# Substitutions in a minibinder against 4-hydroxyphenylpyruvate dioxygenase

The binder covered a surface of 4-hydroxyphenylpyruvate dioxygenase from Alphaproteobacteria where strands, short helical stretches and loops meet. Phenylalanine, leucine, isoleucine and proline side chains formed a nonpolar patch there, bordered by charged residues and exposed backbone. The first helix of the 85-residue binder lay across this patch, while helices 2 and 4 and nearby loops reached its margins.

Target sequence: MMPVNAPLHHVGVIQPDEETALAMMATLGLSEAYRGYVPQFHALCIFTHAVSGSPVEFVIPDGGPLLKFNKGAGGLHHLAFEVPDLAAVAAAFEAQGLRMLEPEPVKGAGPFLCNFLTPAATRGVIVEYVQPLPADWKG

Starting binder sequence: PPLRVSLRTLFFLLAILMMFNGLEGTEERAEEEFRAILEEYRARGFVVPGFENASVDEILRDPETRRLIREVAEEARDYLEWAAR

A model of the two together, with the target as the first chain:
């Protein structure tokens, strides 16, 4: 199975603070759909509405290494592809000798499970895979 | 209950830091940056599963930590060599 055929779920963009992210959203005509905080990355994540296609996710760190992304300037950070089964994707990559970040999928900033490829696998492109969850999922 | 962060997540963040800032891909530099990451996470109240009572120095001496530091350093070096072509 080749995960590259999966549809794009979102594109992640790091911004150095919420004010800067909101200014960019206004410039691009984007509005907030929902937000979530990811403690392990010290990051506030704001997902925007998409009329069609895939939303932009603003990632706003308040600590940790993501504050230093691109020498602190932020920028385009990751691509996320939507898949029905994260375990199948991980198995497919393992068969190619590639590992994902977490041995089991973890809850993302919204109603989805997620996992990442390590950056070395894609020469510095950060690639995420997400599996949508029903709104009432409790873990 | 303390916040938790896996060793794998910390090394993912180290790899991102080193690659996207063009940091030297040596074991010495990777260890320096990893120590700083550990110190910051501990200051924010996180614990690493399996090291709940360990000092930063004890985590850094652990054989698995040493292996992962070498691995990330090598990956960062290989990326920077590729990017320089």
């Amino acid at each position: 199975m080749m995960p590259v055929n999966a549809p794009l779920h979102h594109v992640g963009v790091i911004q150095p603070d919420e004010e800067t992210a909101l200014a960019m959203m206004a410039t691009l005509g984007l509005s907030e759909a929902y937000r979530g905080y990811v403690p392990q990355f010290h990051a506030l994540c704001i997902f925007t509405h998409a009329v069609s296609g895939s939303p932009v996710e603003f990632v706003i760190p308040d600590g940790g290494p993501l504050l230093k992304f691109n020498k602190g300037a932020g920028g385009l950070h990751h691509l996320a592809f939507e898949v029905p089964d994260l375990a199948a994707v991980a198995a497919a990559f393992e068969a190619q000798g590639l590992r994902m970040l977490e041995p089991e999928p973890v809850k993302g900033a919204g109603p989805f499970l997620c996992n990442f490829l390590t950056p070395a696998a894609t020469r510095g492109v950060i690639v995420e895979y997400v599996q949508p969850l029903p709104a009432d999922w409790k873990g | 209950p303390p916040l938790r962060v896996s060793l794998r997540t910390l090394f993912f963040l180290l790899a991102i830091l080193m690659m996207f800032n063009g940091l030297e891909g040596t074991e010495e530099r990777a260890e320096e940056e990893f120590r700083a990451i550990l110190e910051e996470y501990r200051a924010r109240g996180f614990v690493v599963p399996g090291f709940e009572n360990a000092s930063v120095d004890e985590i850094l001496r652990d054989p698995e930590t040493r292996r992962l530091i070498r691995e990330v350093a090598e990956e960062a070096r290989d990326y920077l060599e590729w990017a320089a072509r």

All structures and outcomes were computed, so each verdict reflects how a predicted interface scored and not an experiment. Each design was made from the best design so far and compared with it.

## Contacts along helices 4 and 1

Y79F, in binder helix 4, scored about the same as the starting design and was not kept. Tyrosine and phenylalanine both rested against target R123 and G124. The substitution removed only the hydroxyl, which apparently added little to the contact made by the ring.

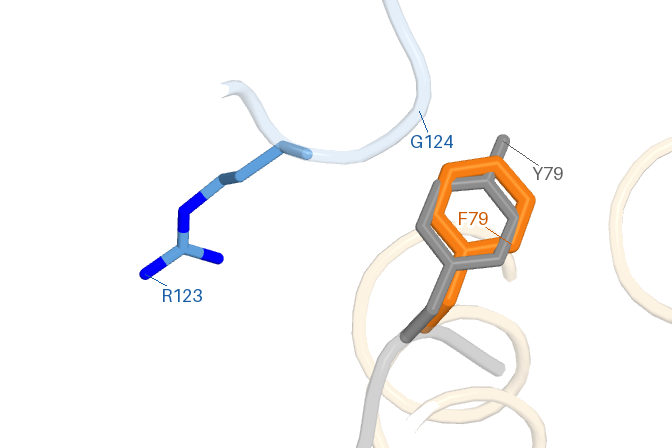
Y79F beside target R123 and G124, with the old side chain in gray, the new one in orange and target residues in blue. Dashes in these pictures mark polar contacts in a single prediction; the text counts only contacts that most of the models share.

N21Y, in helix 1, scored below the starting design. The asparagine had hydrogen-bonded to the backbone of target K68 and K71, and its own backbone had bonded to K71. Tyrosine only leaned against K71, although binder L3 gained contact with target P39. A compact amide probably suited this exposed backbone better than a large ring, and N21 was retained.

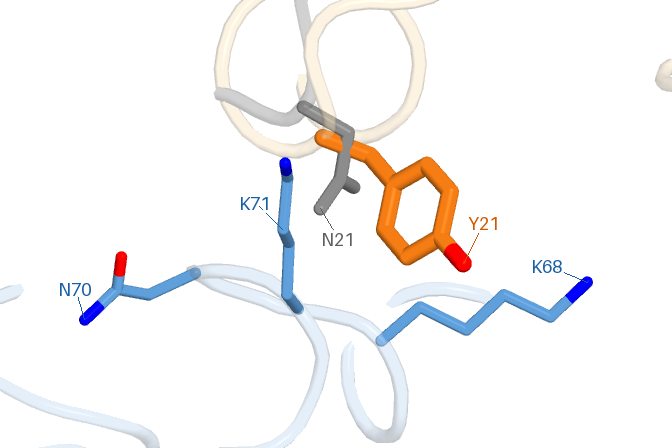
N21Y with target K68, N70 and K71.

L13V, near the middle of helix 1, scored far below the starting design. Leucine had sat among target F41, P65 and L66, whereas the valine design could not be placed on the target with confidence. Valine is shorter and less favorable in a helix, and either property may have mattered, but the uncertain structure could not show which.

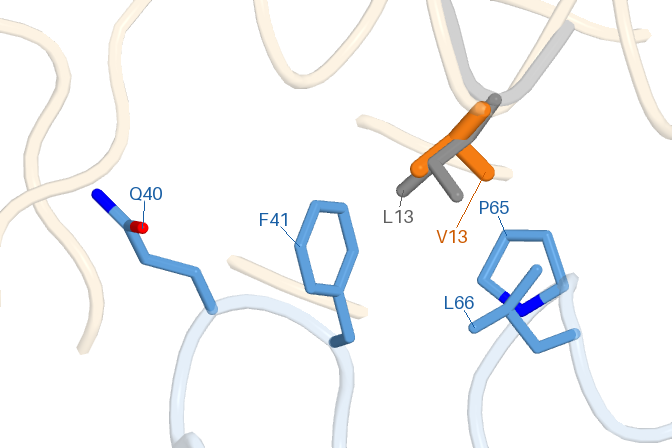
L13V with target Q40, F41, P65 and L66.

A design combining L13Q with E40Q, in helix 2, also scored far below the start. Binder Q13 still touched target F41 and P65 and hydrogen-bonded to the backbone of target Q40, but it no longer reached L66. Binder Q40 preserved the glutamate's bond to the backbone of target G64, and new contacts elsewhere included a salt bridge from binder E33 to target K68. A polar amide in a nonpolar site was the likelier cause, though the substitutions were not separated. Neither was kept.

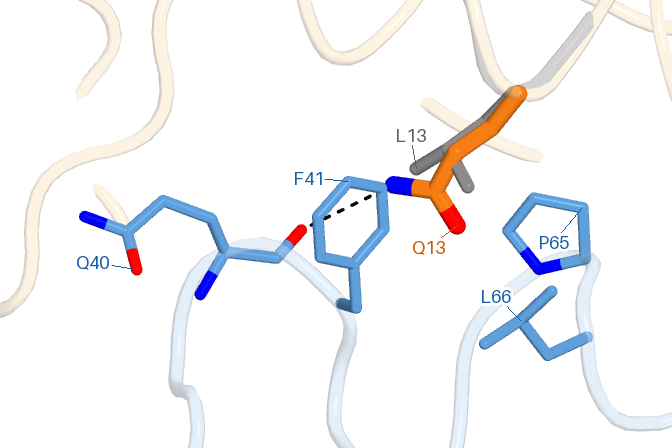
L13Q with target Q40, F41, P65 and L66.

## The binder's loops

L3E, in the N-terminal loop, scored above the starting design and became the best design so far. Leucine had made no consistent contact, while glutamate lay against target P39. Elsewhere, binder R85 was no longer close to the like charge of target R123, and binder N21 stopped packing against K71. Glutamate may have suited this edge because it can lay its methylene groups on a proline while leaving its charge in water.

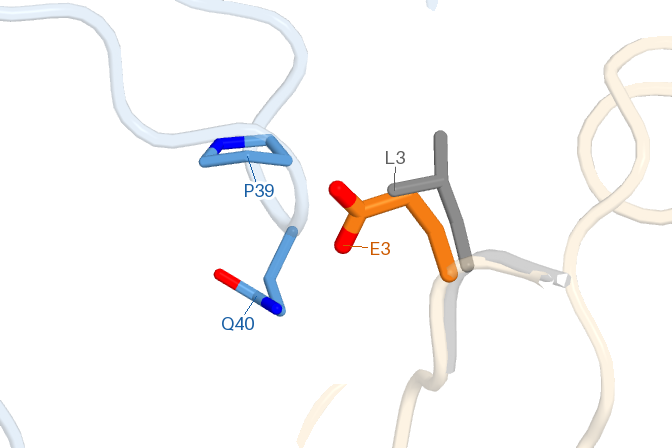
L3E with target P39 and Q40.

N53G, in a binder loop away from the interface, scored level with the L3E design and was not adopted. Neither residue had a lasting contact with the target. Binder S6 gained a hydrogen bond to target E102 and N21 packed against K71 again, without evident benefit.

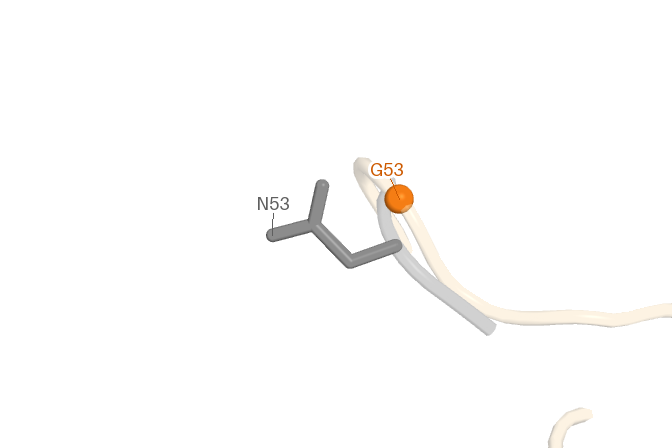
N53G, with no target residue near enough to be drawn.

Reversing the charge at position 3 with E3K gave a design that scored below the best so far. Lysine lost the contact with target P39. The backbone hydrogen bond from binder R4 to target Q40 disappeared, as did the bond from binder R8 to the backbone of target M100, and binder R85 again approached target R123. Glutamate therefore seemed to seat the N-terminal segment better than lysine or leucine, although no salt bridge explained the preference. E3 stayed.

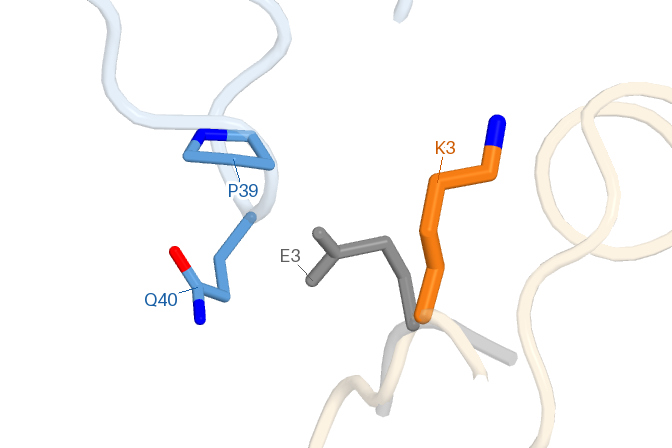
E3K with target P39 and Q40.

## Helix 2 and the loop around target D62

R44G, in helix 2, scored about even with the best design so far. Arginine had lain against target H42 and formed both a salt bridge with D62 and a hydrogen bond to its backbone, all of which glycine gave up. The R4 backbone bond was also lost, while binder S6 bonded to target E102 and binder T9 touched target Q40. These gains may have compensated, or the salt bridge may have been worth little, as is common for ion pairs exposed to water. R44 remained in place.

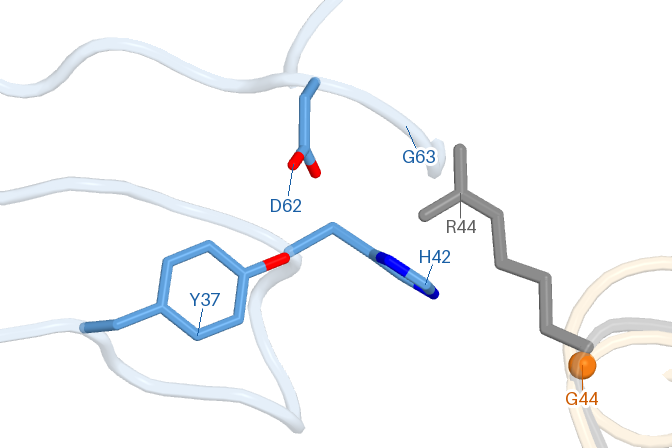
R44G with target Y37, H42, D62 and G63.

The conservative substitution I37L, in the same helix, scored below the best design so far and was dropped. Both isomers touched target P65, so the contacts did not explain the result. The branching of isoleucine may have fitted the proline, or the binder's own neighboring side chains, more closely.

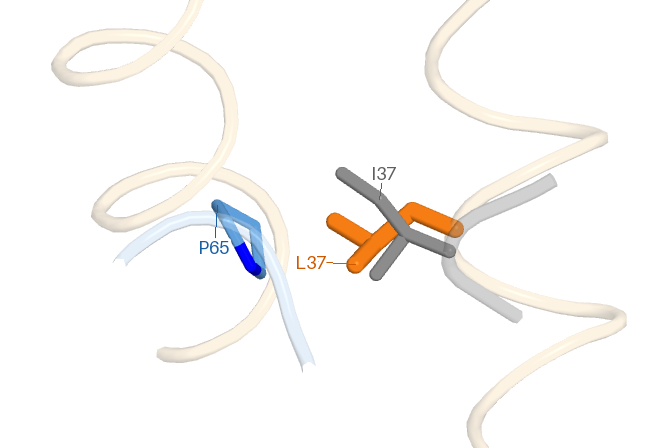
I37L with target P65.

## The face of helix 1 over the nonpolar patch

With F12V, in helix 1, the design scored far below the best so far. The phenylalanine ring had reached target F41, L101, F116 and P119, whereas valine touched only L101 and T118. Binder M19 also lost contact with P119, and small gains at binder S6, N21 and F46 did not make up the difference. Valine was probably too small to fill this nonpolar hollow, and F12 was kept.

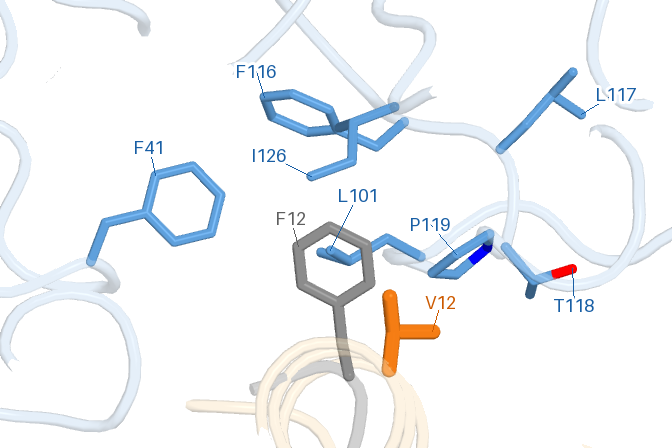
F12V with target F41, L101, F116, T118, P119 and I126.

F20S, two turns farther along the helix, scored above the best design so far and was carried forward with L3E. Phenylalanine had lain against target F69, G124 and I126. Serine kept only the F69 contact but added a hydrogen bond to the backbone of target N70, and neighboring binder N21 regained its packing against K71. Position 20 evidently sat where the nonpolar patch met exposed backbone, so a small hydrogen-bonding side chain could be more useful than a ring.

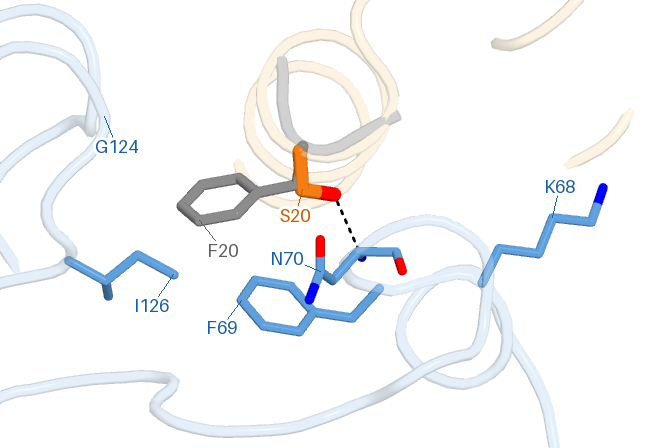
F20S with target K68, F69, N70, G124 and I126.

## The margins of the interface

Y79F, now tested alongside L3E and F20S, scored on a par with the best design so far. Either ring in helix 4 rested on target R123, again suggesting that the hydroxyl was dispensable. The tyrosine was retained.

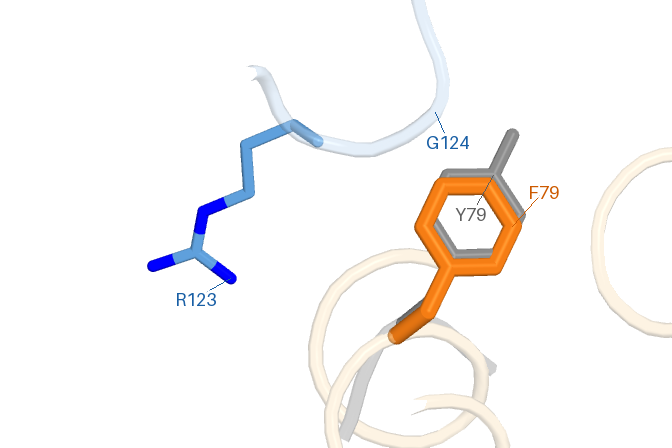
Y79F with target R123 and G124.

R44S scored neither clearly above nor below the best design so far and was set aside. Serine only grazed target H42 and lost the arginine's bonds to D62. As with glycine, binder T9 gained contact with target Q40 and the R4 backbone bond disappeared. Together, the two substitutions suggested that this helix 2 salt bridge was not essential to the predicted interface.

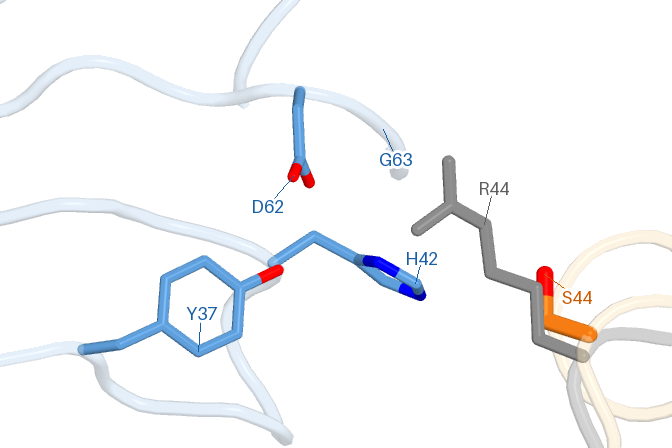
R44S with target Y37, H42, D62 and G63.

S20N, in helix 1, scored much like its serine parent, which remained the best design so far. Asparagine likewise touched target F69 and hydrogen-bonded to the backbone of N70, although the distant R4 backbone bond was lost. The position appeared to accept either small polar residue able to make that bond to N70.

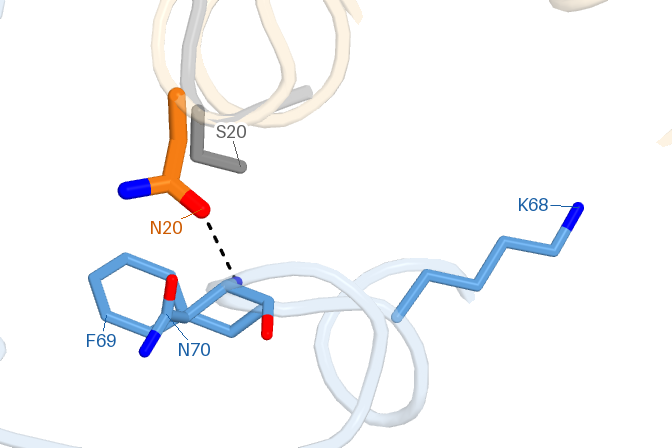
S20N with target K68, F69 and N70.

R8P, at the start of helix 1, combined with F46Q, in the loop after helix 2, scored above the best design so far, and both were kept. Arginine had lain against target R99, L101 and P103 and bonded to the backbone of M100 and L101, but it had also placed a positive charge near R99. Proline, often well tolerated in the first turn of a helix, removed that charge and touched only L101. At position 46, the ring's packing on target P39 and H42 gave way to hydrogen bonds from glutamine to the P39 backbone and to H42. Relief of repulsion, the new bonds or both could have helped, since neither substitution was tested alone.

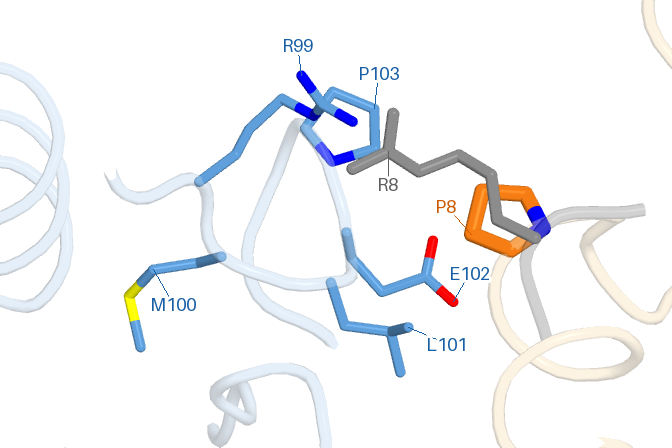
R8P with target R99, M100, L101, E102 and P103.

N53G, repeated on this background, scored about the same as the best design so far and was not kept. The loop position again stayed clear of the target with either residue. A new hydrogen bond from binder E3 to target Q40 brought no clear advantage.

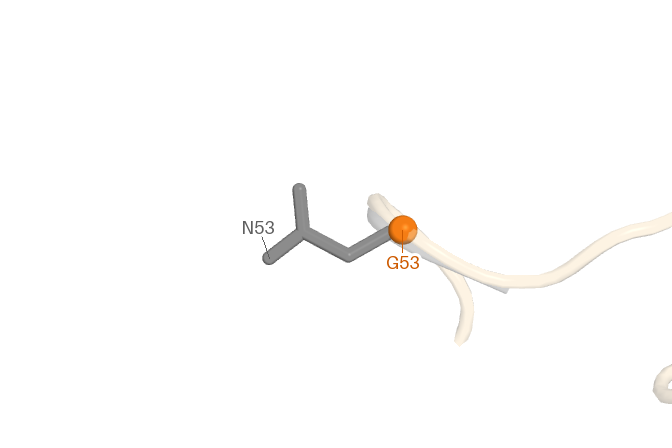
N53G, shown without target residues because none lies close by.

## The interface as a whole

The best design overall carried L3E, R8P, F20S and F46Q. It scored far above the starting design, and its interface was predicted with confidence.

Final binder sequence: PPERVSLPTLFFLLAILMMSNGLEGTEERAEEEFRAILEEYRARGQVVPGFENASVDEILRDPETRRLIREVAEEARDYLEWAAR

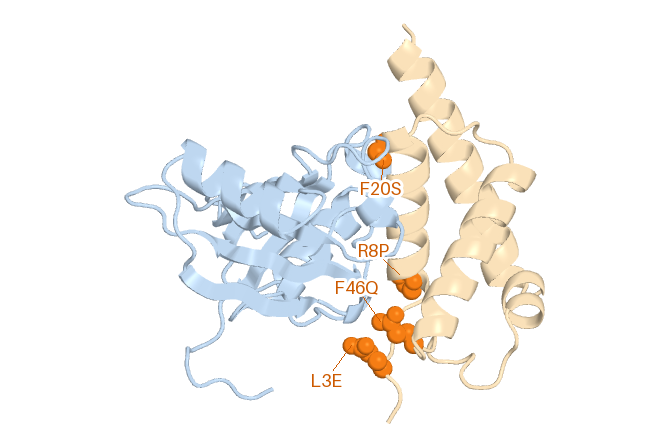
The whole final complex, with the target in pale blue, the binder in pale orange and the side chains that differ from the start as orange spheres.

The predictions favored a nonpolar center on helix 1, with a large ring at binder position 12 against target F41, L101, F116 and P119, and leucine at position 13 against F41, P65 and L66. In helix 2 they preferred isoleucine to leucine at position 37, over target P65. Binder I16, M19 and Y41 also contacted the target but were never varied.

Toward the edges, the predictions favored polar side chains: serine or asparagine at position 20 for the backbone of target N70, asparagine at 21 for the backbone of K68 and K71, and glutamate at 3 beside P39. Proline at 8 and glutamine at 46 were supported only as a pair. Positions 44, 53 and 79 tolerated the substitutions tried.

The changes to avoid, on this computed evidence, were valine at 12 or 13, glutamine at 13 (tested only with E40Q), a bulky ring at 20 or 21, leucine at 37 and lysine at 3. Overall, the modelled interface favored a well-filled nonpolar center bordered by compact side chains that hydrogen-bonded to the target's exposed backbone.